The target is probable prefoldin subunit 2 from Schizosaccharomyces pombe.

Target sequence: MAEQPSRQQILQTQYNSYKSRLQQIAQKIVDLETDADEHKLVMDTLNSMDNNRRCFRMIHGVLVERTVGTVVPILKTTQEGIQTAMNGLLDQYKQLEAEFQKFQKDNKIQVVRQ

Starting antibody Fv, numbered sequentially along each chain: VH: EVQLVQSGAEVKKPGASVKVSCKASGYIFLVYPIHWVRQAPGQGLEWIGYIRPLRNKITYRRKFQGRVTMTADTSTSTVYMELSSLRSEDTAVYYCARREGLGKSGPYLAYWGQGTLVTVSS VL: DVQVTQSPSSLSASVGDRVTITCRSSQSLLYSNGKNLLSWYLHKPGKAPQLLIYEASTRASGVPDRFSGSGSGTDFTLTISSLQPEDFATYYCQQSYSSPLTFGQGTKVEIK

Folding the sequences together gives this model.
Amino acid sequence: MAEQPSRQQILQTQYNSYKSRLQQIAQKIVDLETDADEHKLVMDTLNSMDNNRRCFRMIHGVLVERTVGTVVPILKTTQEGIQTAMNGLLDQYKQLEAEFQKFQKDNKIQVVRQ
Amino acid sequence: EVQLVQSGAEVKKPGASVKVSCKASGYIFLVYPIHWVRQAPGQGLEWIGYIRPLRNKITYRRKFQGRVTMTADTSTSTVYMELSSLRSEDTAVYYCARREGLGKSGPYLAYWGQGTLVTVSS
Amino acid sequence: DVQVTQSPSSLSASVGDRVTITCRSSQSLLYSNGKNLLSWYLHKPGKAPQLLIYEASTRASGVPDRFSGSGSGTDFTLTISSLQPEDFATYYCQQSYSSPLTFGQGTKVEIK
Repeated sequence: MAEQPSRQQILQTQYNSYKSRLQQIAQKIVDLETDADEHKLVMDTLNSMDNNRRCFRMIHGVLVERTVGTVVPILKTTQEGIQTAMNGLLDQYKQLEAEFQKFQKDNKIQVVRQ
Repeated sequence: EVQLVQSGAEVKKPGASVKVSCKASGYIFLVYPIHWVRQAPGQGLEWIGYIRPLRNKITYRRKFQGRVTMTADTSTSTVYMELSSLRSEDTAVYYCARREGLGKSGPYLAYWGQGTLVTVSS
Repeated sequence: DVQVTQSPSSLSASVGDRVTITCRSSQSLLYSNGKNLLSWYLHKPGKAPQLLIYEASTRASGVPDRFSGSGSGTDFTLTISSLQPEDFATYYCQQSYSSPLTFGQGTKVEIK
């Protein structure tokens, strides 16, 4: 029927899988940092305004009118959540990278640069 | 341990270009921006810009816009800074540096390369 | 652009002296999370700059206790409580509140 993959093909597939998974985690980290940067801009703008000034929040697809004084504390909590998620992904990356390094060592894989 | 190792000193004539390399190790190359900072003789530190290797997100200080190009090679974990149309006032030690942490409130540069002296003279 | 200005430009001191360097920003560096986005660096000729203090008052890893930072908003201070021989260097403050990143002009601490 179908040919069995060689040991070299299996190792190459596993190697590529590790690289792809690491890059996917890296992408998620960068996406969260972008979200944090955009959130910082909003916070800086609102912090320069009167607490009674009107602004709008999107809640479950509905715009809700609020004041700056009620929105700023909520945005601070969101900002902290982004940082926590980012730190978690950094830890996941380190764990997967260690697993990848062990995979390379156990299988005597040398990275050759072109 | 985070290491940044830069290419060696360069001597250039006015109007030429220089390309300085910064090889990174010991951290997640793709996600951490690499900043470039220079110091001309008798002067303070001057920020040039940064590049994040993932998706090549780049910011240049306006003063250098049009003369500086930053690139990254993920296969070698190396960032390059090229400065064109060199003038005598571009004589400086050029440093690459990496920030500590991500998503924190602004970059503070915790890890530095050893510096690359670029001399521009007739 | 946010400017930061150091004072003094230079000073002469002896080993054991208390040294104070100030940094003033053209606008507040206080970020919405309560952190002041100001850093201090030590720079010796022929060496790379070394991060000493970040977020105005937090000592970087491996930095001796004699270094401390204080201040908020626009006015910041680096203090060296008892100057050591290895502390003769140029010190820089740096704001990271907004792009572009900017450094103070530097304060050279020289042996008396």

All structures and outcomes here are computed predictions, and none is confirmed by experiment.

## Trial 1: heavy 32, 54 and 55

The heavy chain takes Y to F at position 32, L to V at 54 and R to N at 55. The starting design has no reliable placement on the target, so the original contacts are unknown. Predicted binding is essentially unchanged, and the starting design remains the parent sequence. The variant's placement is also uncertain.

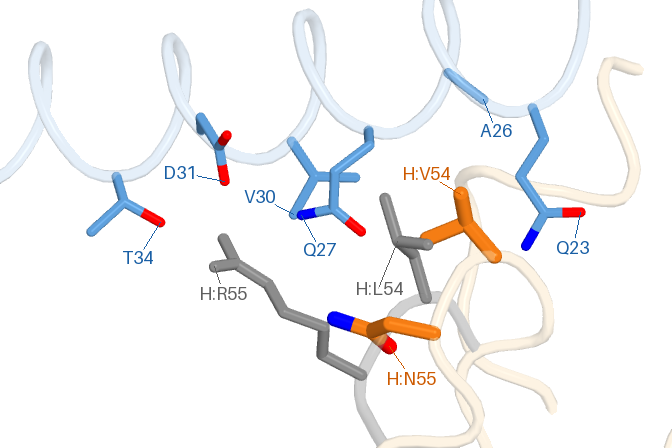
Heavy L to V at 54 and R to N at 55, with old side chains gray, new ones orange and target residues, including Q27 and V30, blue. Throughout, dashed lines are the polar contacts of just the one model drawn; the description keeps to bonds found in a majority of the models.

## Trial 2: heavy 32, 55 and 103

Heavy Y to F at position 32 and R to N at 55 now accompany G to S at 103, again with no known prior contacts. The result is a predicted loss, and the parent sequence stays. Neither structure is certain enough to explain why.

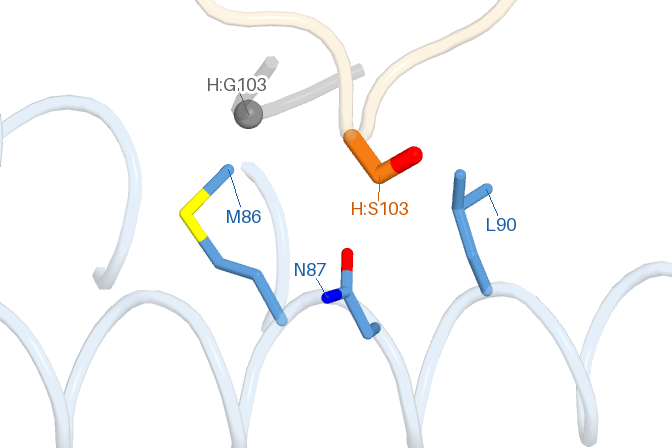
Heavy G to S at 103 near target M86, N87 and L90, with the parent overlaid on the new pose.

## Trial 3: heavy 31 and 100, light 33

The replacements are heavy V to I at position 31, heavy E to V at 100 and light N to S at 33, all at sites with undefined contacts. This variant is more likely to bind, by the model, and becomes the parent sequence.

A defined interface appears. Heavy I31 rests against target A26, I29 and V30, light S33 grazes target D44, and heavy V100 has no consistent partner. Isoleucine's extra carbon may fill out the contact with this nonpolar helical patch, although its effect cannot be separated from those of the other two replacements.

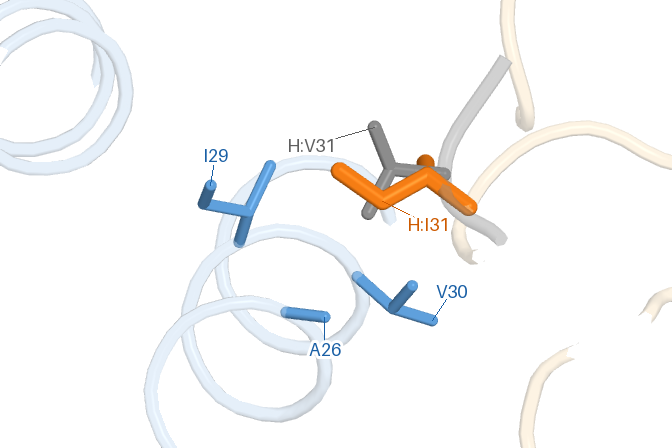
Heavy V to I at 31 with target A26, I29 and V30.

## Trial 4: heavy 54, 55 and 103

This trial combines heavy L to V at position 54, R to N at 55 and G to S at 103. In the parent, L54 lies against target A26, Q27 and V30, R55 hydrogen-bonds to target Q27, and G103 skims target E33 and D37. The model finds no clear gain or loss, and the parent sequence is retained.

Heavy V54 keeps only target V30, and heavy N55 lacks the hydrogen bond. Meanwhile, heavy L102 and S103 meet target M86, the L102 backbone bonds to target Q83, and heavy S75 reaches target R113. These additions may offset what the shorter side chains give up.

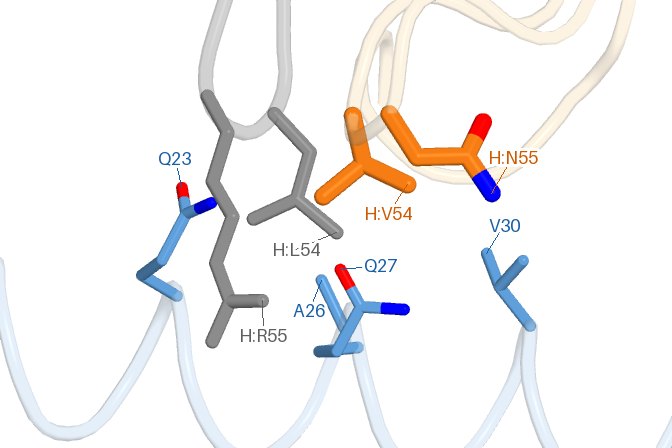
Heavy L to V at 54 and R to N at 55 with target Q23, A26, Q27 and V30.

## Trial 5: heavy 54 and 58, light 33

Heavy L to V at position 54 comes with heavy I to K at 58 and the light reversion S to N at 33. L54 contacts target A26, Q27 and V30, I58 has no stable contact, and S33 only brushes target D44. A large predicted loss follows, and the replacements are dropped.

The antibody can no longer be placed reliably. Every design so far with light N33 shares this uncertainty, which casts suspicion on the reversion without isolating it.

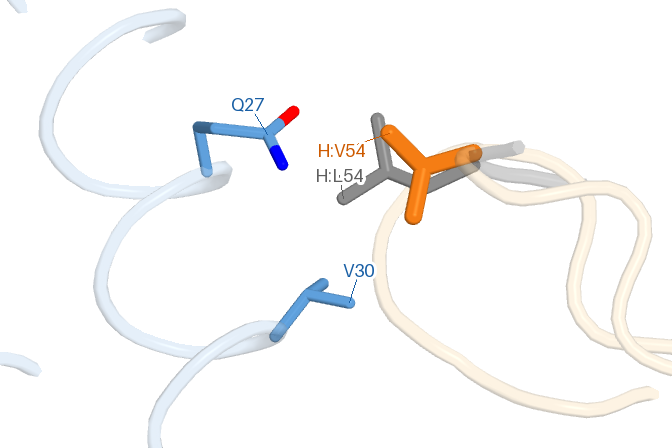
Heavy L to V at 54 near target Q27 and V30, with the parent overlaid on the new pose.

## Trial 6: heavy 31, 103 and 104

The heavy chain receives I to R at position 31, G to F at 103 and K to R at 104. I31 occupies the target's A26, I29 and V30 patch, while G103 and K104 lightly touch target D37, and G103 also E33. The variant is far less likely to bind, by the model, and is set aside.

No dependable pose remains. A charged arginine probably suits the nonpolar patch poorly, and phenylalanine may crowd the CDR-H3 loop where glycine left room.

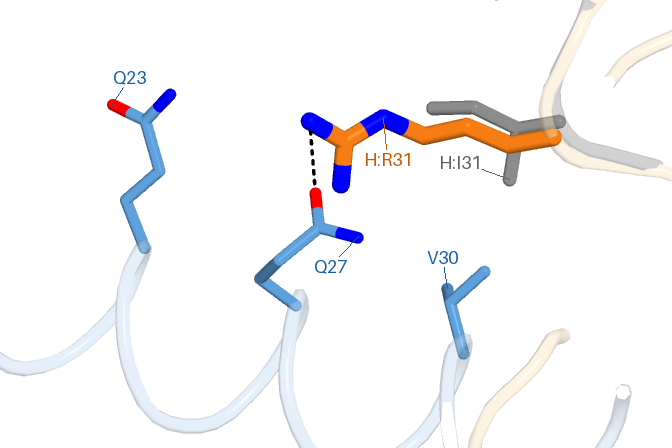
Heavy I to R at 31 near target Q23, Q27 and V30, with the parent overlaid on the new pose.

## Trial 7: heavy 105

The sole replacement is heavy S to T at position 105, where serine has no lasting target contact. It is predicted to stabilize the complex and enters the parent sequence.

T105 sits against target L41, and the pose shifts. Heavy Y32 now contacts and hydrogen-bonds to target E33, and the heavy L102 backbone bonds to target D37, while heavy R55 loses its packing against target Q27. Threonine's added methyl group plausibly favors the leucine surface, and its branching may also steady the loop.

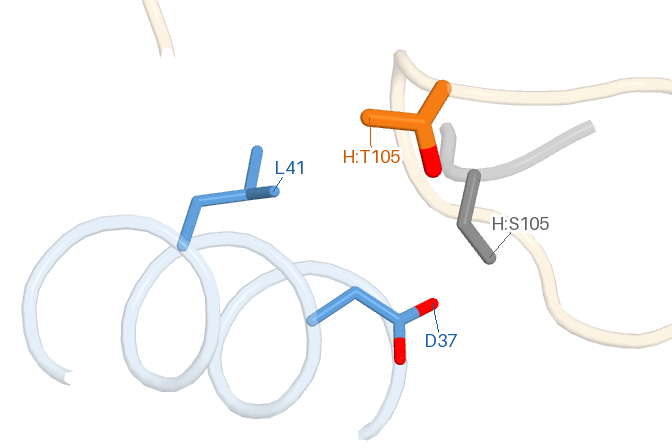
Heavy S to T at 105 with target D37 and L41.

## Trial 8: heavy 54 and 103

Heavy L to V at position 54 is paired with heavy G to S at 103. L54 now touches target Q23 and Q27, and the G103 backbone hydrogen-bonds to target D37. The pair is predicted to destabilize the complex severely and is not kept.

The new pose is too uncertain to supply a reason. Both replacements are tolerated in trial 4, so their effect appears to depend on the surrounding sequence.

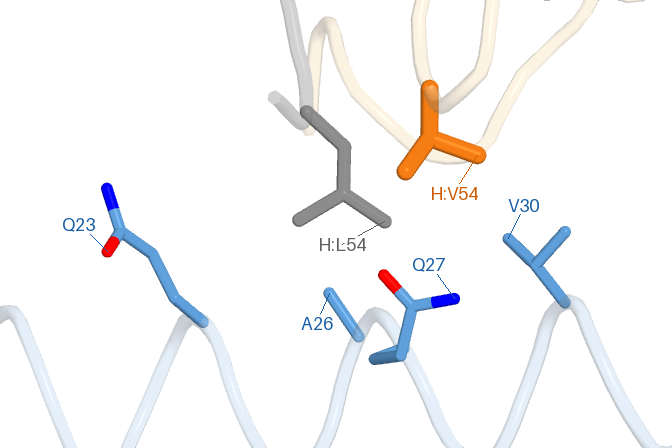
Heavy L to V at 54 with target Q23, A26, Q27 and V30.

## Trial 9: heavy 28 and 103, light 31

This variant carries heavy I to L at position 28, heavy G to L at 103 and light Y to I at 31. Beforehand, I28 leans on target Y93, G103 bonds to target D37, and light Y31 has no regular partner. The predicted loss is large, leaving the parent sequence in place.

New contacts cannot be assigned with confidence. Leucine at heavy 103 may disturb the backbone geometry that reaches D37, but either of the other replacements could contribute.

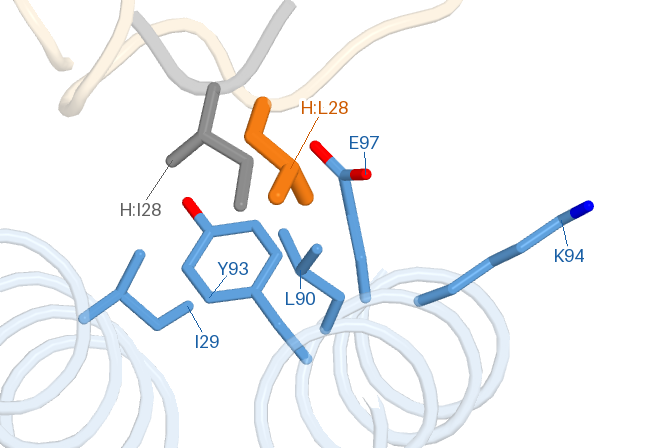
Heavy I to L at 28 with target I29, L90, Y93, K94 and E97.

## Trial 10: heavy 102, light 35

The replacements are heavy L to R at position 102 and light K to R at 35. L102 contacts target V30 and E33 and bonds through its backbone to target D37. K35 lies against target L41 and forms a salt bridge with target D44. The variant is slightly less likely to bind, by the model, and is not carried forward.

In a shifted pose, heavy R102 and R52 both form salt bridges with target E33. However, the hydrogen bonds from heavy Y32 and the heavy 102 and 103 backbone disappear, and light R35 sits near the like-charged target K40 without pairing with D44. The new attractions seem not quite to repay these costs.

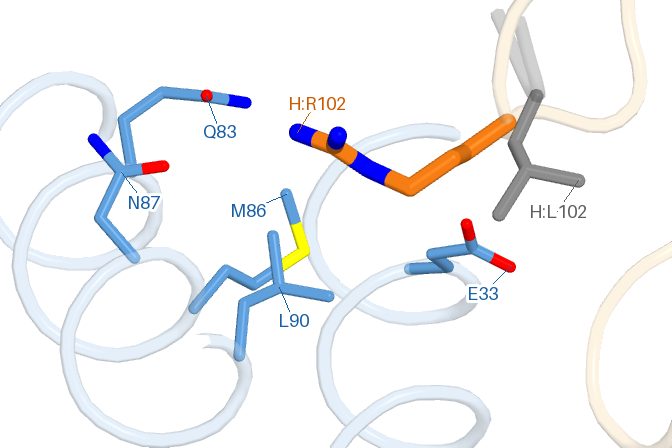
Heavy L to R at 102 near target E33, Q83 and M86, with the parent overlaid on the new pose.

## Trial 11: heavy 54, 102 and 103

The heavy chain takes L to T at position 54, L to R at 102 and G to H at 103. L54 touches target Q23 and Q27, L102 touches target V30 and E33, and both the L102 and G103 backbones bond to target D37. The combination is predicted to destabilize the complex greatly, so the parent sequence stands.

The model finds no trustworthy placement. Altering both residues that hold D37 may disrupt the loop, though the more polar side chain at heavy 54 could also matter.

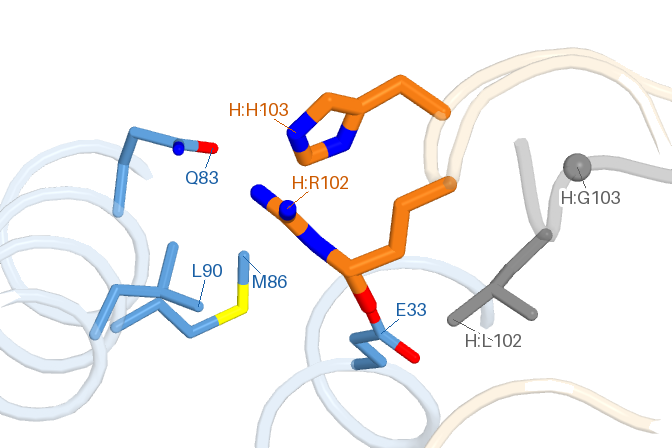
Heavy L to R at 102 and G to H at 103 near target E33, Q83, M86 and L90, with the parent overlaid on the new pose.

## Trial 12: heavy 32, 57 and 103

Heavy Y to F at position 32 joins K to E at 57 and G to S at 103. Y32 hydrogen-bonds to target E33, K57 has no persistent contact, and G103 bonds to target D37. The outcome is a slight predicted gain, and all three enter the parent sequence.

The pose moves, with neither F32 nor E57 steadily engaging the target. Heavy S103 hydrogen-bonds to D37 and, through its backbone, to E33. The heavy K104 backbone also bonds to D37. Heavy L102 loses target V30 and D37, and heavy T105 leaves target L41. Serine's small hydroxyl group suits this acidic surface, and the new bonds may narrowly outweigh the lost contacts.

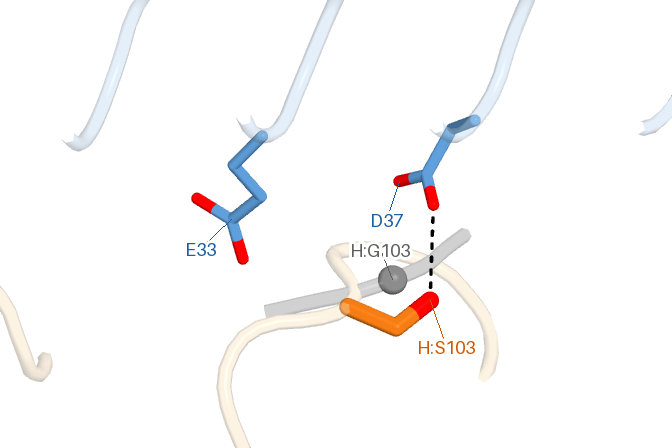
Heavy G to S at 103 near target E33 and D37, with the parent overlaid on the new pose.

## Trial 13: heavy 52 and 54

This trial pairs heavy R to H at position 52 with heavy L to V at 54. R52 grazes target V30 and E33, while L54 covers target Q23, A26, Q27 and V30. The pair is predicted to stabilize the complex and is kept.

H52 only brushes V30, and V54 retains A26, Q27 and V30. Heavy R55 trades its hydrogen bond with target Q27 for bonds to target T34 and the V30 backbone. The smaller residues may let CDR-H2 settle differently, but valine's mixed history argues against crediting it alone.

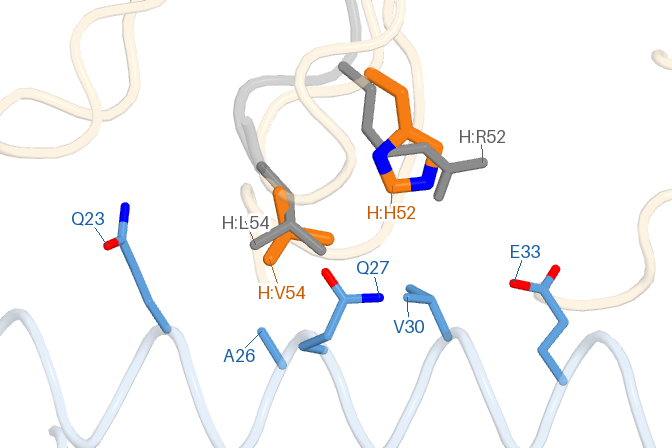
Heavy R to H at 52 and L to V at 54 with target Q23, A26, Q27, V30 and E33.

## Trial 14: heavy 55 and 58, light 34

The replacements are heavy R to N at position 55, heavy I to K at 58 and light G to N at 34. Of the old residues, only R55 steadily contacts the target, at V30 and T34. The variant is more likely to bind, by the model, and becomes the parent sequence.

N55 merely skims target Q27, and K58 and N34 have no steady partners. Elsewhere, hydrogen bonds are gained from the heavy V54 backbone to target Q23, the heavy S103 backbone to target E33, and heavy K104 to target T34. Heavy K19 also no longer lies near the like-charged target R113. The benefit therefore appears indirect and cannot be assigned to one replacement.

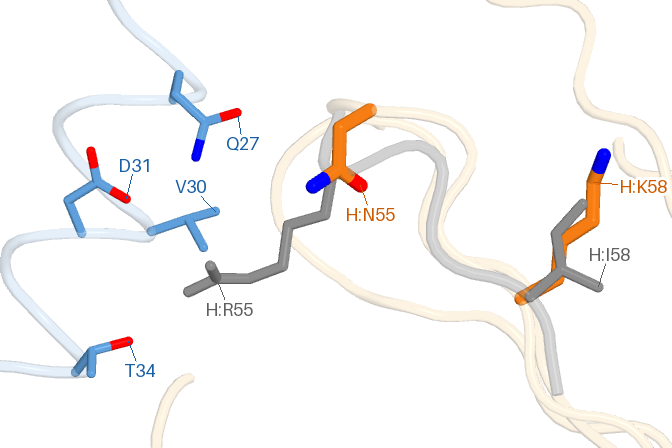
Heavy R to N at 55 and I to K at 58 with target Q27, V30, D31 and T34.

## What the predictions favor

The trial 14 design is the best overall, with a confidently modelled interface and a large predicted gain over the start.

Final sequence: VH: EVQLVQSGAEVKKPGASVKVSCKASGYIFLIFPIHWVRQAPGQGLEWIGYIHPVNNEKTYRRKFQGRVTMTADTSTSTVYMELSSLRSEDTAVYYCARRVGLSKTGPYLAYWGQGTLVTVSS VL: DVQVTQSPSSLSASVGDRVTITCRSSQSLLYSSNKNLLSWYLHKPGKAPQLLIYEASTRASGVPDRFSGSGSGTDFTLTISSLQPEDFATYYCQQSYSSPLTFGQGTKVEIK

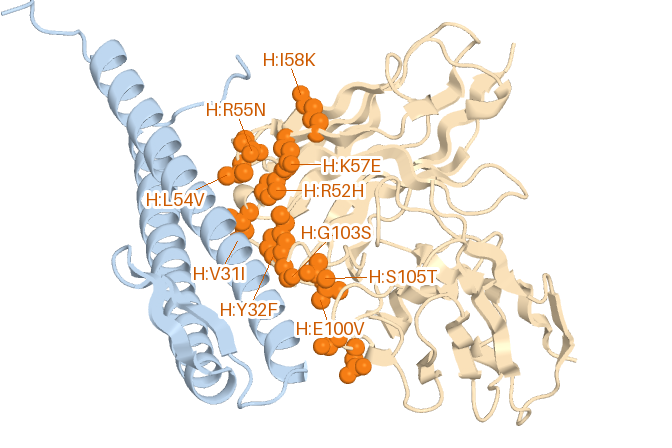
The whole final complex, with the target pale blue, the binder pale orange and side chains that differ from the start as orange spheres.

The predictions favor aliphatic side chains against the target's helices. Heavy I31 covers target A26, I29 and V30, heavy V54 meets A26, Q27 and V30, and heavy I28 and L30 share target Y93. Further contacts pair light Y31 with target L41 and heavy framework S75 with target V111.

Along target E33, T34 and D37, they favor hydrogen-bond donors in CDR-H3: a small serine at heavy 103 and lysine at 104, beside a leucine at 102 that rests on E33. Threonine at heavy 105 is the only individually tested gain, although its L41 contact does not persist.

The replacements to avoid are arginine at heavy 31 or 102, bulky residues at heavy 103 and possibly asparagine at light 33, with the caveat that each is tested only alongside other changes. Valine at heavy 54 and serine at heavy 103 occur in both predicted gains and large losses, so they are favored only in a compatible surrounding sequence.